The target is a type II toxin-antitoxin system mRNA interferase toxin of the RelE/StbE family, from the Microgenomates group.

Target sequence: MKILGTSPRFPKNFSKLCKIRGKKFQTIIEKKIELMLRNPNHNSLRLHKINAKGEQAWSISVDMKIRILFVYEKDGIVLVDIGTHDEVY

Starting nanobody, numbered sequentially along the chain: QWQLVESGGGLVQAGGSLRLSCTASGFTISSYHMGWYRQTAGNEREWVALIDYDGDTEYADSVKGRFTISRDNAKNTVYLQMNSLKPEDTAVYYCTASKLSLSLTRTEYWGQGTPVTVSS

Backbone model:
């Protein structure tokens, strides 16, 4: 599965979180993305559908607080946002 | 010119063990996520294992507890130790390397594969 693109919010919030949380957190996010591209149904991702502001999207867990939101497209995904539950929903 | 070369495949009886190796040339694996896939004839490639550049691992449920992925950055090599092999583990095994930049540009390399046959 491929990353087809990102919304403008994703790279901004990803960079912000990495600066605040440091290199080890960046590695964790990258591992979760790599795992999702290989097997989105892996139990550690806690994949589920959400309804955010009237739009349907998918969510995976990075850790207890941080989520990645994305949408499926043909042959891949578009990364929408990353942050806490309240920040992204 | 980059390359990933798998080795260590072959024929083994059920219950046996094999150790696959994958050596990179043309790049260093130290900043790459490394992984293994496998493929049987007529089927899509199945993810097997992932090891990140900090050494944290993940496994497919079908191999968890039996397979161990490891890396040796000094030798530019990743390994897959396969124990308690079953006939359903019969496949061509592929090594992969991937890197995701902060701009979300993804590089992905694939080896040519090494066949593994597990006889009953």

Every structure described here is predicted, and every judgement about binding is computed from those structures rather than measured.

## Round 1: Positions 57 and 102

Thr57Asp in CDR2 is paired with Leu102Val in CDR3. In the starting design, which is the first baseline, Thr57 grazes target Lys31 and Leu102 rests against target Phe14 and Gln26.

The pair is predicted to be harmless but no real help, so the baseline stands. Asp57 makes a backbone hydrogen bond to target Lys31, while the shorter Val102 loses target Phe14 and only brushes Gln26. A small gain may offset a small loss.

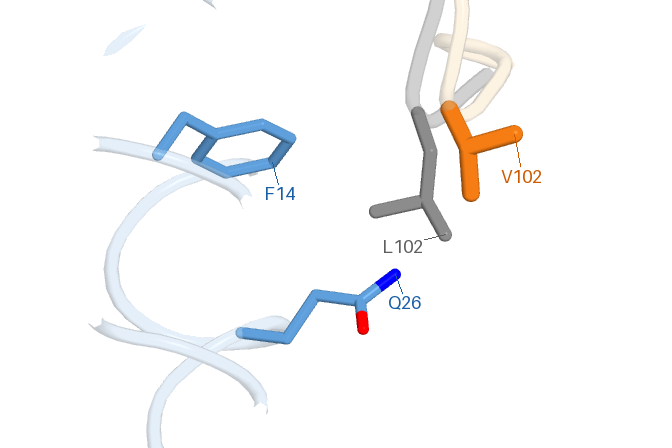
Leu102Val beside target Phe14 and Gln26, with the old side chain in gray, the new one in orange and target residues in blue. The close-ups each come from a single predicted structure, whose polar contacts are dashed; only those that persist from model to model count as bonds in the text.

## Round 2: Positions 96 and 106

Thr96Gln and Arg106Glu both alter CDR3. Thr96 lightly contacts target Arg38. Arg106 forms a salt bridge with target Glu34 and lies against Leu37, close to the like charge of Arg38.

The variant comes out far behind in the prediction and has no reliable placement on the target. Reversing the charge at 106 plausibly turns attraction to target Glu34 into repulsion, although Gln96 may contribute.

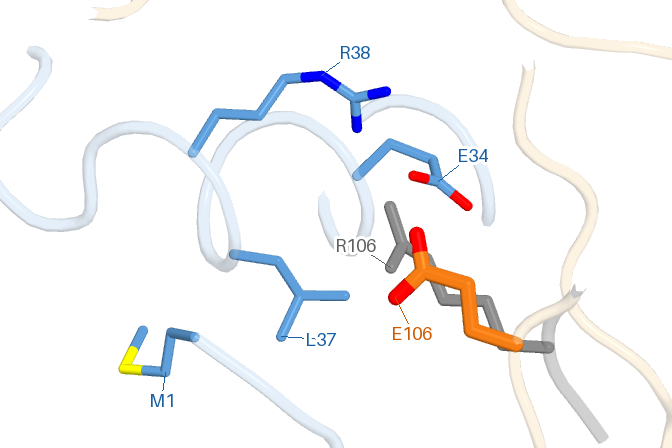
Arg106Glu laid onto the baseline pose, with target Glu34, Leu37 and Arg38.

## Round 3: Positions 53 and 104

Tyr53Thr removes a ring from CDR2, and Leu104Phe adds one to CDR3. Tyr53 contacts target Lys23 and hydrogen-bonds to Thr27 and Glu30, while Leu104 sits among target Thr6, Phe10, Pro11 and Phe14.

This design is a better predicted binder and becomes the baseline. Phe104 keeps the leucine's partners, whereas Thr53 only skims target Thr27. Binder Asp56 and Leu102 lose their packing against target Lys31 and Phe14, respectively. The larger ring probably fills the aromatic patch better, but neither change is tested alone.

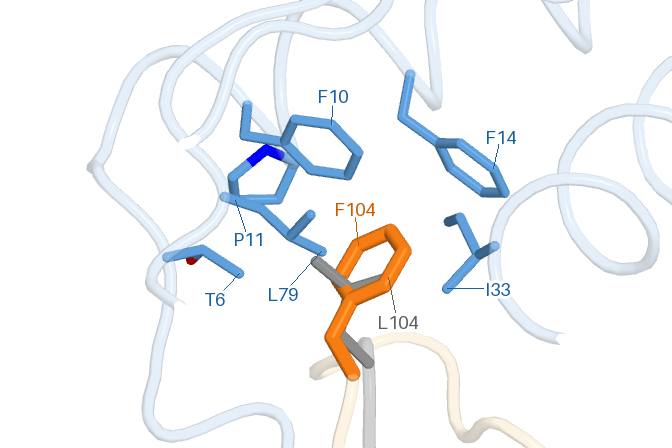
Leu104Phe among target Thr6, Phe10, Pro11, Phe14, Ile33 and Leu79.

## Round 4: Positions 33 and 50

His33Tyr in CDR1 accompanies Leu50Ile in CDR2. His33 hydrogen-bonds to target Glu30 and touches Glu34, and Leu50 lies against target Glu34 and Leu35.

By the model, the variant is less likely to bind, and it is set aside. Tyr33 contacts target Glu30, Lys31 and Glu34 without the hydrogen bond, and Ile50 trades target Leu35 for Arg38. Binder Phe104 gains target Ile33, but binder Asp52 and Asp54 lose target Thr27. The new shapes may seat the loops less well along the target helix.

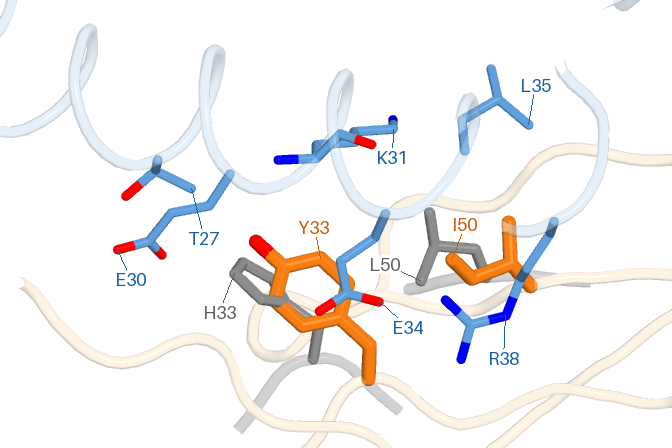
His33Tyr and Leu50Ile facing target Glu30, Lys31, Glu34, Leu35 and Arg38.

## Round 5: Positions 52, 98, 104 and 106

This round combines Asp52Phe, Ser98Asp, Phe104Gly and Arg106Tyr. Asp52 in CDR2 touches target Thr27 and Lys31, and Ser98 in CDR3 hydrogen-bonds to target Glu34 and Arg38. Phe104 occupies the aromatic patch, and Arg106 pairs with target Glu34.

The combination is predicted to be very harmful, and no dependable complex emerges. Likely costs include the missing ring at 104, the lost salt bridge and a new acid beside target Glu34.

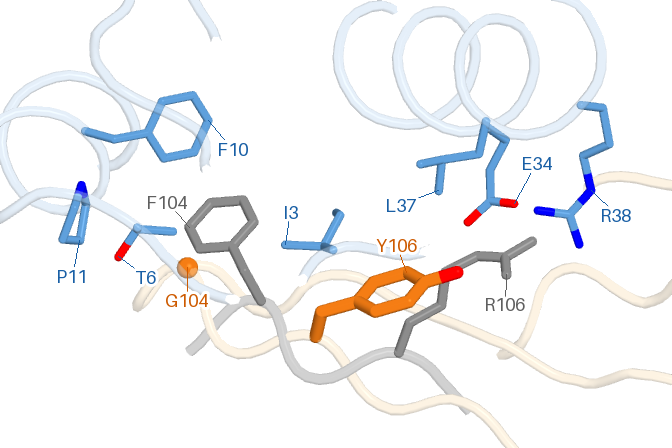
Arg106Tyr and Phe104Gly near target Thr6, Phe10, Glu34 and Leu37.

## Round 6: Positions 50 and 104

The changes are Leu50Gln and Phe104Tyr. Leu50 meets target Glu34 and Leu35, while Phe104 meets target Thr6, Phe10, Pro11 and Phe14.

A much poorer predicted binder results, with an uncertain position on the target. Both changes bring polar groups to hydrophobic contacts, where burying an amide or hydroxyl without a partner could be costly.

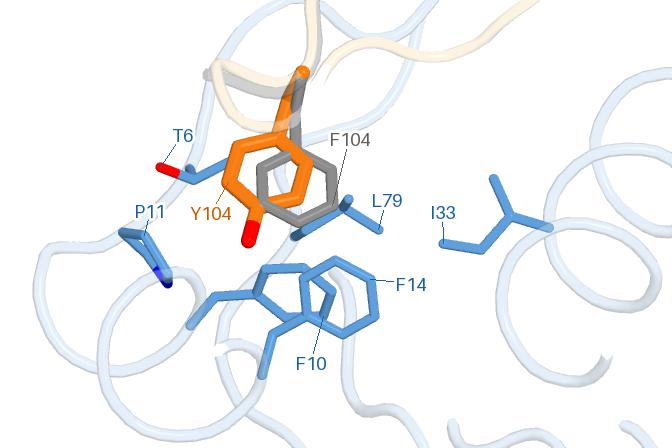
Phe104Tyr with target Phe10, Pro11, Phe14, Ile33 and Leu79.

## Round 7: Positions 56, 57, 98 and 102

Asp56Leu and Thr57Arg in CDR2 join Ser98Gly and Leu102Ile in CDR3. Asp56 forms a salt bridge with target Lys24, and Ser98 bonds to target Glu34 and Arg38. Thr57 and Leu102 make glancing contact with target Lys31 and Gln26, respectively.

The prediction puts this variant far behind and cannot settle its orientation. Losing the serine hydroxyl and the aspartate charge is a reasonable explanation, though the effects cannot be separated.

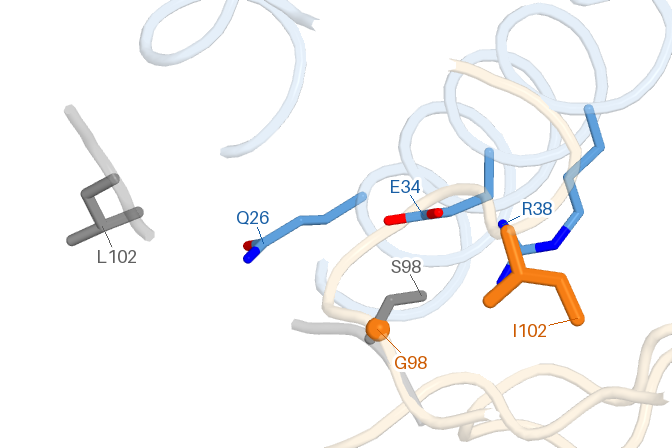
Ser98Gly and Leu102Ile laid onto the baseline pose, with target Gln26, Glu34 and Arg38.

## Round 8: Positions 52 and 54

Asp52Glu lengthens one CDR2 acid, and Asp54Ser removes another. Asp52 lies against target Thr27 and Lys31, while Asp54 has a salt bridge to target Lys24 and a hydrogen bond to Thr27.

Mild as they look, the changes make binding much less likely by the model. No trustworthy contacts are available, but serine cannot keep the salt bridge, and glutamate may fit poorly against the helix.

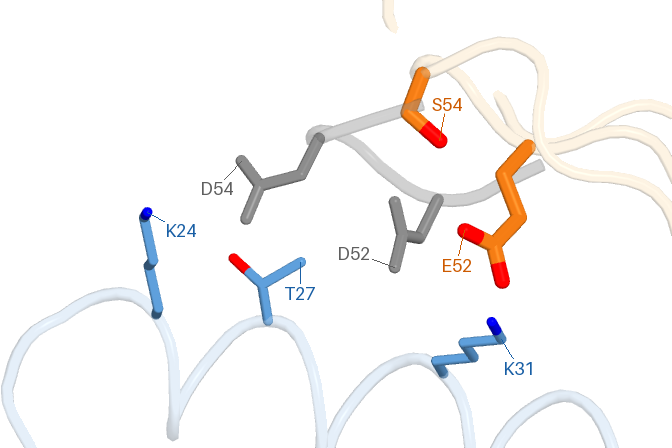
Asp52Glu and Asp54Ser beside target Lys24, Thr27 and Lys31.

## Round 9: Positions 98 and 106

Ser98Asp and Arg106Tyr now appear as a pair. Both original residues engage target Glu34, one by a hydrogen bond and the other by a salt bridge.

The variant falls far behind in the prediction. It adopts a different pose, with Asp98 bonding to target Ser15 and Lys19, and Tyr106 against target Phe14, Cys18 and Gln26. This relocation suggests that the polar contacts around target Glu34 help to fix the original orientation.

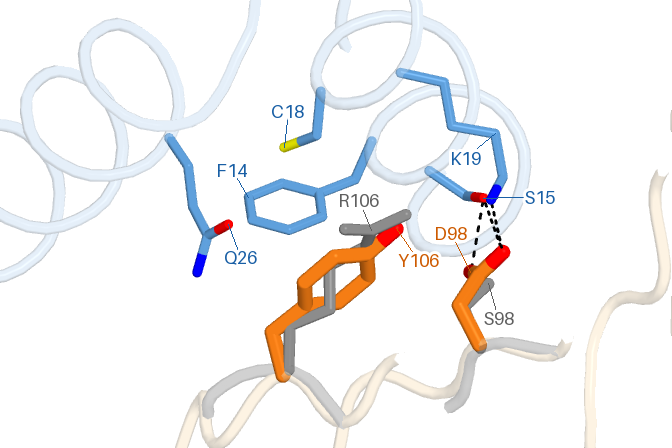
Arg106Tyr and Ser98Asp near target Phe14, Ser15, Cys18, Lys19 and Gln26, with the old binder laid onto the new pose.

## Round 10: Positions 104 and 106

Phe104Leu restores the starting residue at the aromatic patch, and Arg106Tyr replaces the arginine that contacts target Glu34 and Leu37.

Together they are predicted to be highly harmful, leaving the binding geometry unresolved. Since leucine occupies this patch in the starting design, the missing salt bridge seems the likelier main cause.

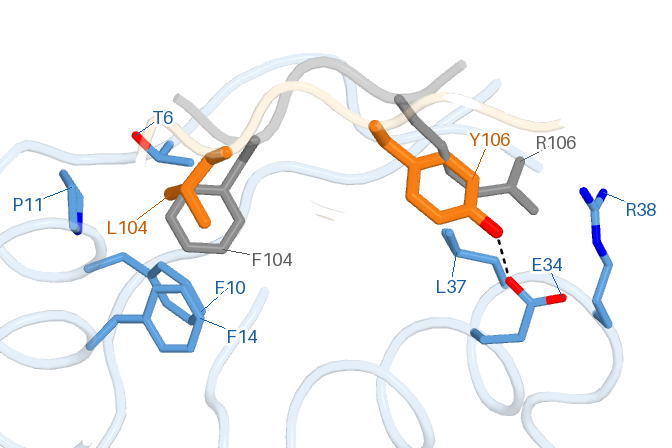
Phe104Leu and Arg106Tyr with target Phe10, Phe14, Glu34 and Leu37.

## Round 11: Positions 32, 52, 59 and 102

Tyr32His, Asp52Phe, Tyr59Asn and Leu102Met span all three CDRs. Tyr32 has no persistent target contact, and Asp52 touches target Thr27 and Lys31. Tyr59 makes a backbone hydrogen bond to target His42, and Leu102 just reaches target Gln26.

The variant comes out ahead in the prediction, and all four changes enter the baseline. Met102 lies against target Phe14 and Gln26, and Phe52 against target Lys31. His32 still has no steady partner, and Asn59 only grazes target His42.

Nearby, binder Asp54 and Asp56 gain salt bridges to target Lys31, and binder Glu58 hydrogen-bonds to target His42. The bond from Asp54 to target Thr27 disappears, as does some packing by binder His33 and Leu50. Methionine's flexible reach and the rearranged charge pairs could each explain the gain.

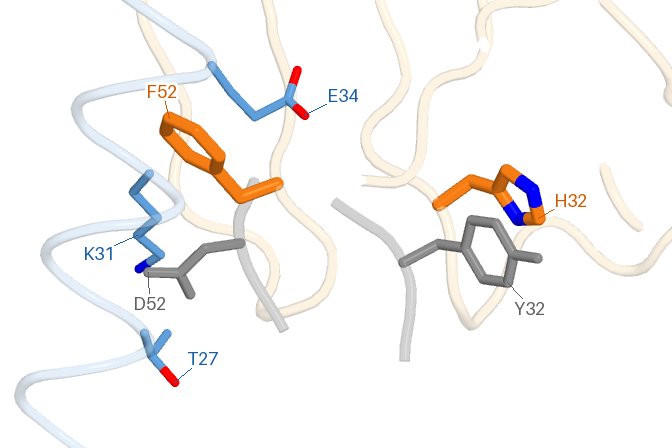
Asp52Phe and Tyr32His, shown with target Thr27, Lys31 and Glu34.

## Round 12: Positions 33, 54, 99 and 100

His33Arg and Asp54Trp are combined with Lys99His and Leu100Asp in CDR3. His33 bonds to target Glu30, and Asp54 pairs with target Lys31. Lys99 skims target Glu34, while Leu100 rests on target Glu30 and Ile33.

This is a far poorer predicted binder, without a credible docked arrangement. Asp100 would put a charge beside an acid and a hydrophobic side chain, and Trp54 would forfeit a salt bridge; either may matter.

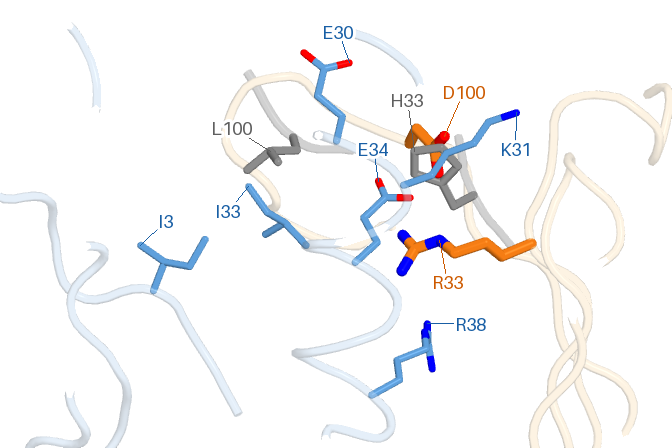
His33Arg and Leu100Asp near target Glu30, Lys31, Ile33 and Glu34.

## Round 13: Positions 104 and 106 again

Phe104Leu is paired with Arg106Thr. In the current baseline, Phe104 contacts target Thr6, Phe10, Phe14, Ile33 and Leu79, and Arg106 still meets target Glu34 and Leu37.

The model finds the variant much less likely to bind. Leu104 retains only target Phe10, and Thr106 brushes target Leu37 with no salt bridge. The smaller side chains appear to loosen the hold of CDR3 at both sites.

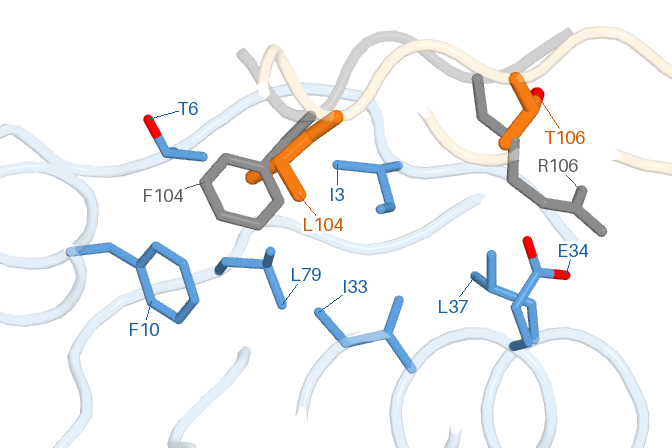
Phe104Leu and Arg106Thr with target Phe10, Ile33, Glu34, Leu37 and Leu79.

## Round 14: Positions 52 and 98

Phe52Asp returns to the starting residue, alongside Ser98Arg. Phe52 lies along target Lys31, and Ser98 hydrogen-bonds to target Glu34 and Arg38.

The pair lands far behind in the prediction, even though Asp52 forms a salt bridge with target Lys31 and Arg98 forms one with target Glu34. The pose shifts, and framework Trp47 loses target Leu35 and Asn39. Arginine may be too bulky here, gaining a charge pair at the expense of the wider fit.

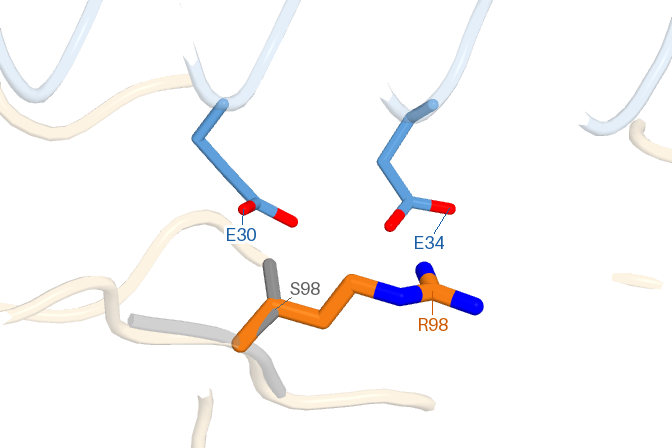
Ser98Arg beside target Glu30 and Glu34, with the old binder laid onto the new pose.

## Round 15: Positions 52 and 56

Phe52Val and Asp56Phe alter two neighbours of target Lys31, which Phe52 meets by packing and Asp56 by a salt bridge.

The changes are predicted to be harmful. Both new residues touch the lysine, and binder Leu50, Asp54 and Glu58 gain packing elsewhere, but the salt bridge from 56 is gone. The added packing apparently does not repay the loss of that charge, the ring at 52, or both.

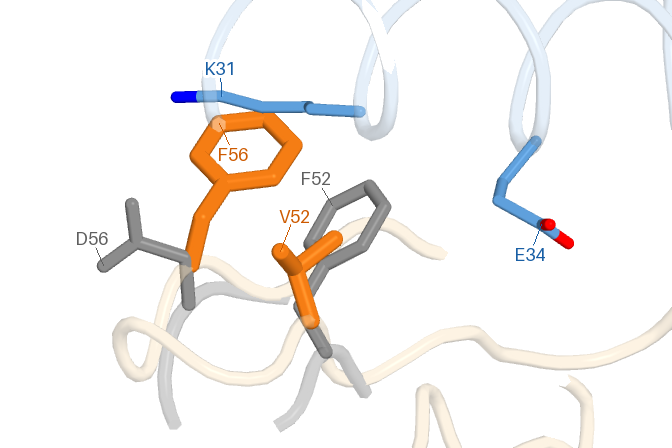
Phe52Val and Asp56Phe near target Lys31 and Glu34.

## Round 16: Positions 52, 56, 104 and 106

Phe52Arg and Asp56Pro accompany Phe104Leu and Arg106Tyr. Phe52 and Asp56 engage target Lys31, Phe104 fills the aromatic patch, and Arg106 pairs with target Glu34.

Binding is far less likely by the model, which yields no convincing complex. The CDR3 pair already fares badly in round 10, and placing a positive charge beside target Lys31 while removing an acid probably adds to the difficulty.

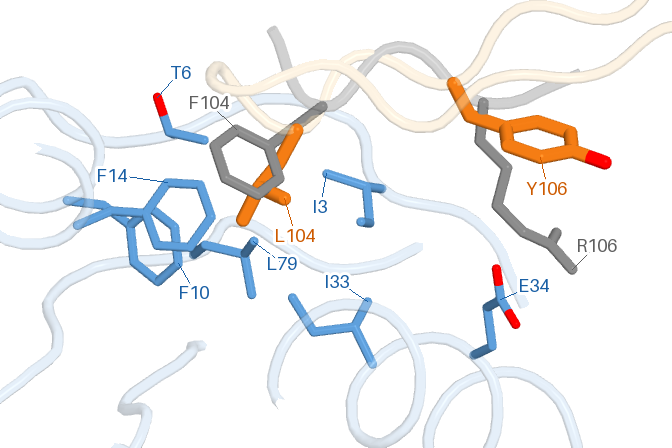
Phe104Leu and Arg106Tyr among target Phe10, Phe14, Ile33, Glu34 and Leu79.

## Round 17: Positions 50, 52, 102 and 104

The changes are Leu50Asp, Phe52Asn, Met102Val and Phe104Ser. Leu50 contacts target Leu35 and Arg38, Phe52 meets target Lys31, and Met102 and Phe104 both touch target Phe14 and residues around it.

The result is a much poorer predicted binder whose placement is uncertain, so the baseline is kept. Three hydrophobic side chains become polar and the fourth shortens, which probably strips away much of the packing.

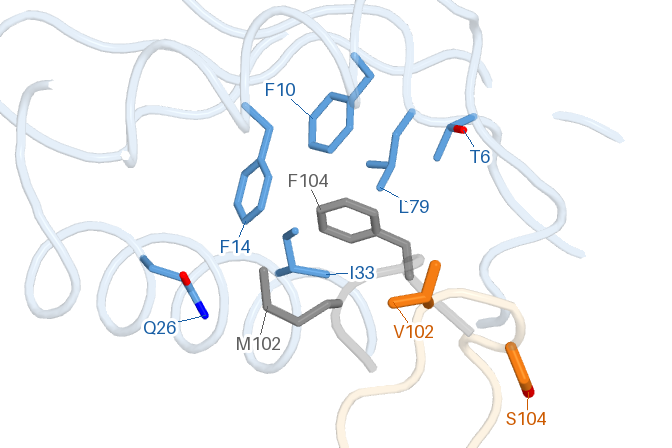
Phe104Ser and Met102Val laid onto the baseline pose, with target Phe10, Phe14, Gln26 and Ile33.

## What the predictions favor

The best design is that of round 11, which comes out far ahead of the start in the prediction. It carries Tyr53Thr and Leu104Phe from round 3, together with Tyr32His, Asp52Phe, Tyr59Asn and Leu102Met, and its interface is modelled with confidence.

Final sequence: QWQLVESGGGLVQAGGSLRLSCTASGFTISSHHMGWYRQTAGNEREWVALIFTDGDTENADSVKGRFTISRDNAKNTVYLQMNSLKPEDTAVYYCTASKLSMSFTRTEYWGQGTPVTVSS

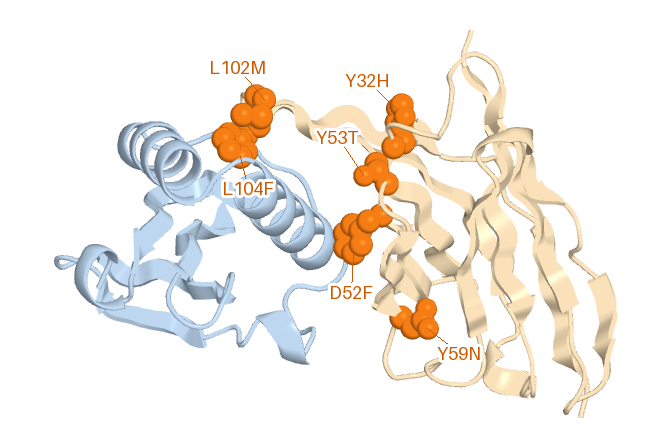
The whole final complex, with the target in pale blue, the binder in pale orange and side chains that differ from the start as orange spheres.

Because every round combines changes, preferences at single positions remain inferences. In CDR3, the predictions favor hydrophobic side chains: phenylalanine at 104 for the patch around target Phe10, Phe14, Ile33 and Leu79, supported by Leu100 and Met102. Along the target helix they favor closely fitted polar groups, with His33 bonding to target Glu30, a small Ser98 linking target Glu34 and Arg38, and a positive Arg106 pairing with target Glu34.

In CDR2, the preferred arrangement surrounds target Lys31 with Phe52 and acids at 54 and 56. Binder Tyr37, Trp47, Leu50 and Glu58 cover the surface formed by target Leu35, Arg38, Asn39 and His42, although only Leu50 among them is varied. The predictions disfavor variants with small or polar residues at 104, polar residues at 50 or 100, fewer acids at 54 and 56, or any of the tested replacements for Ser98 and Arg106.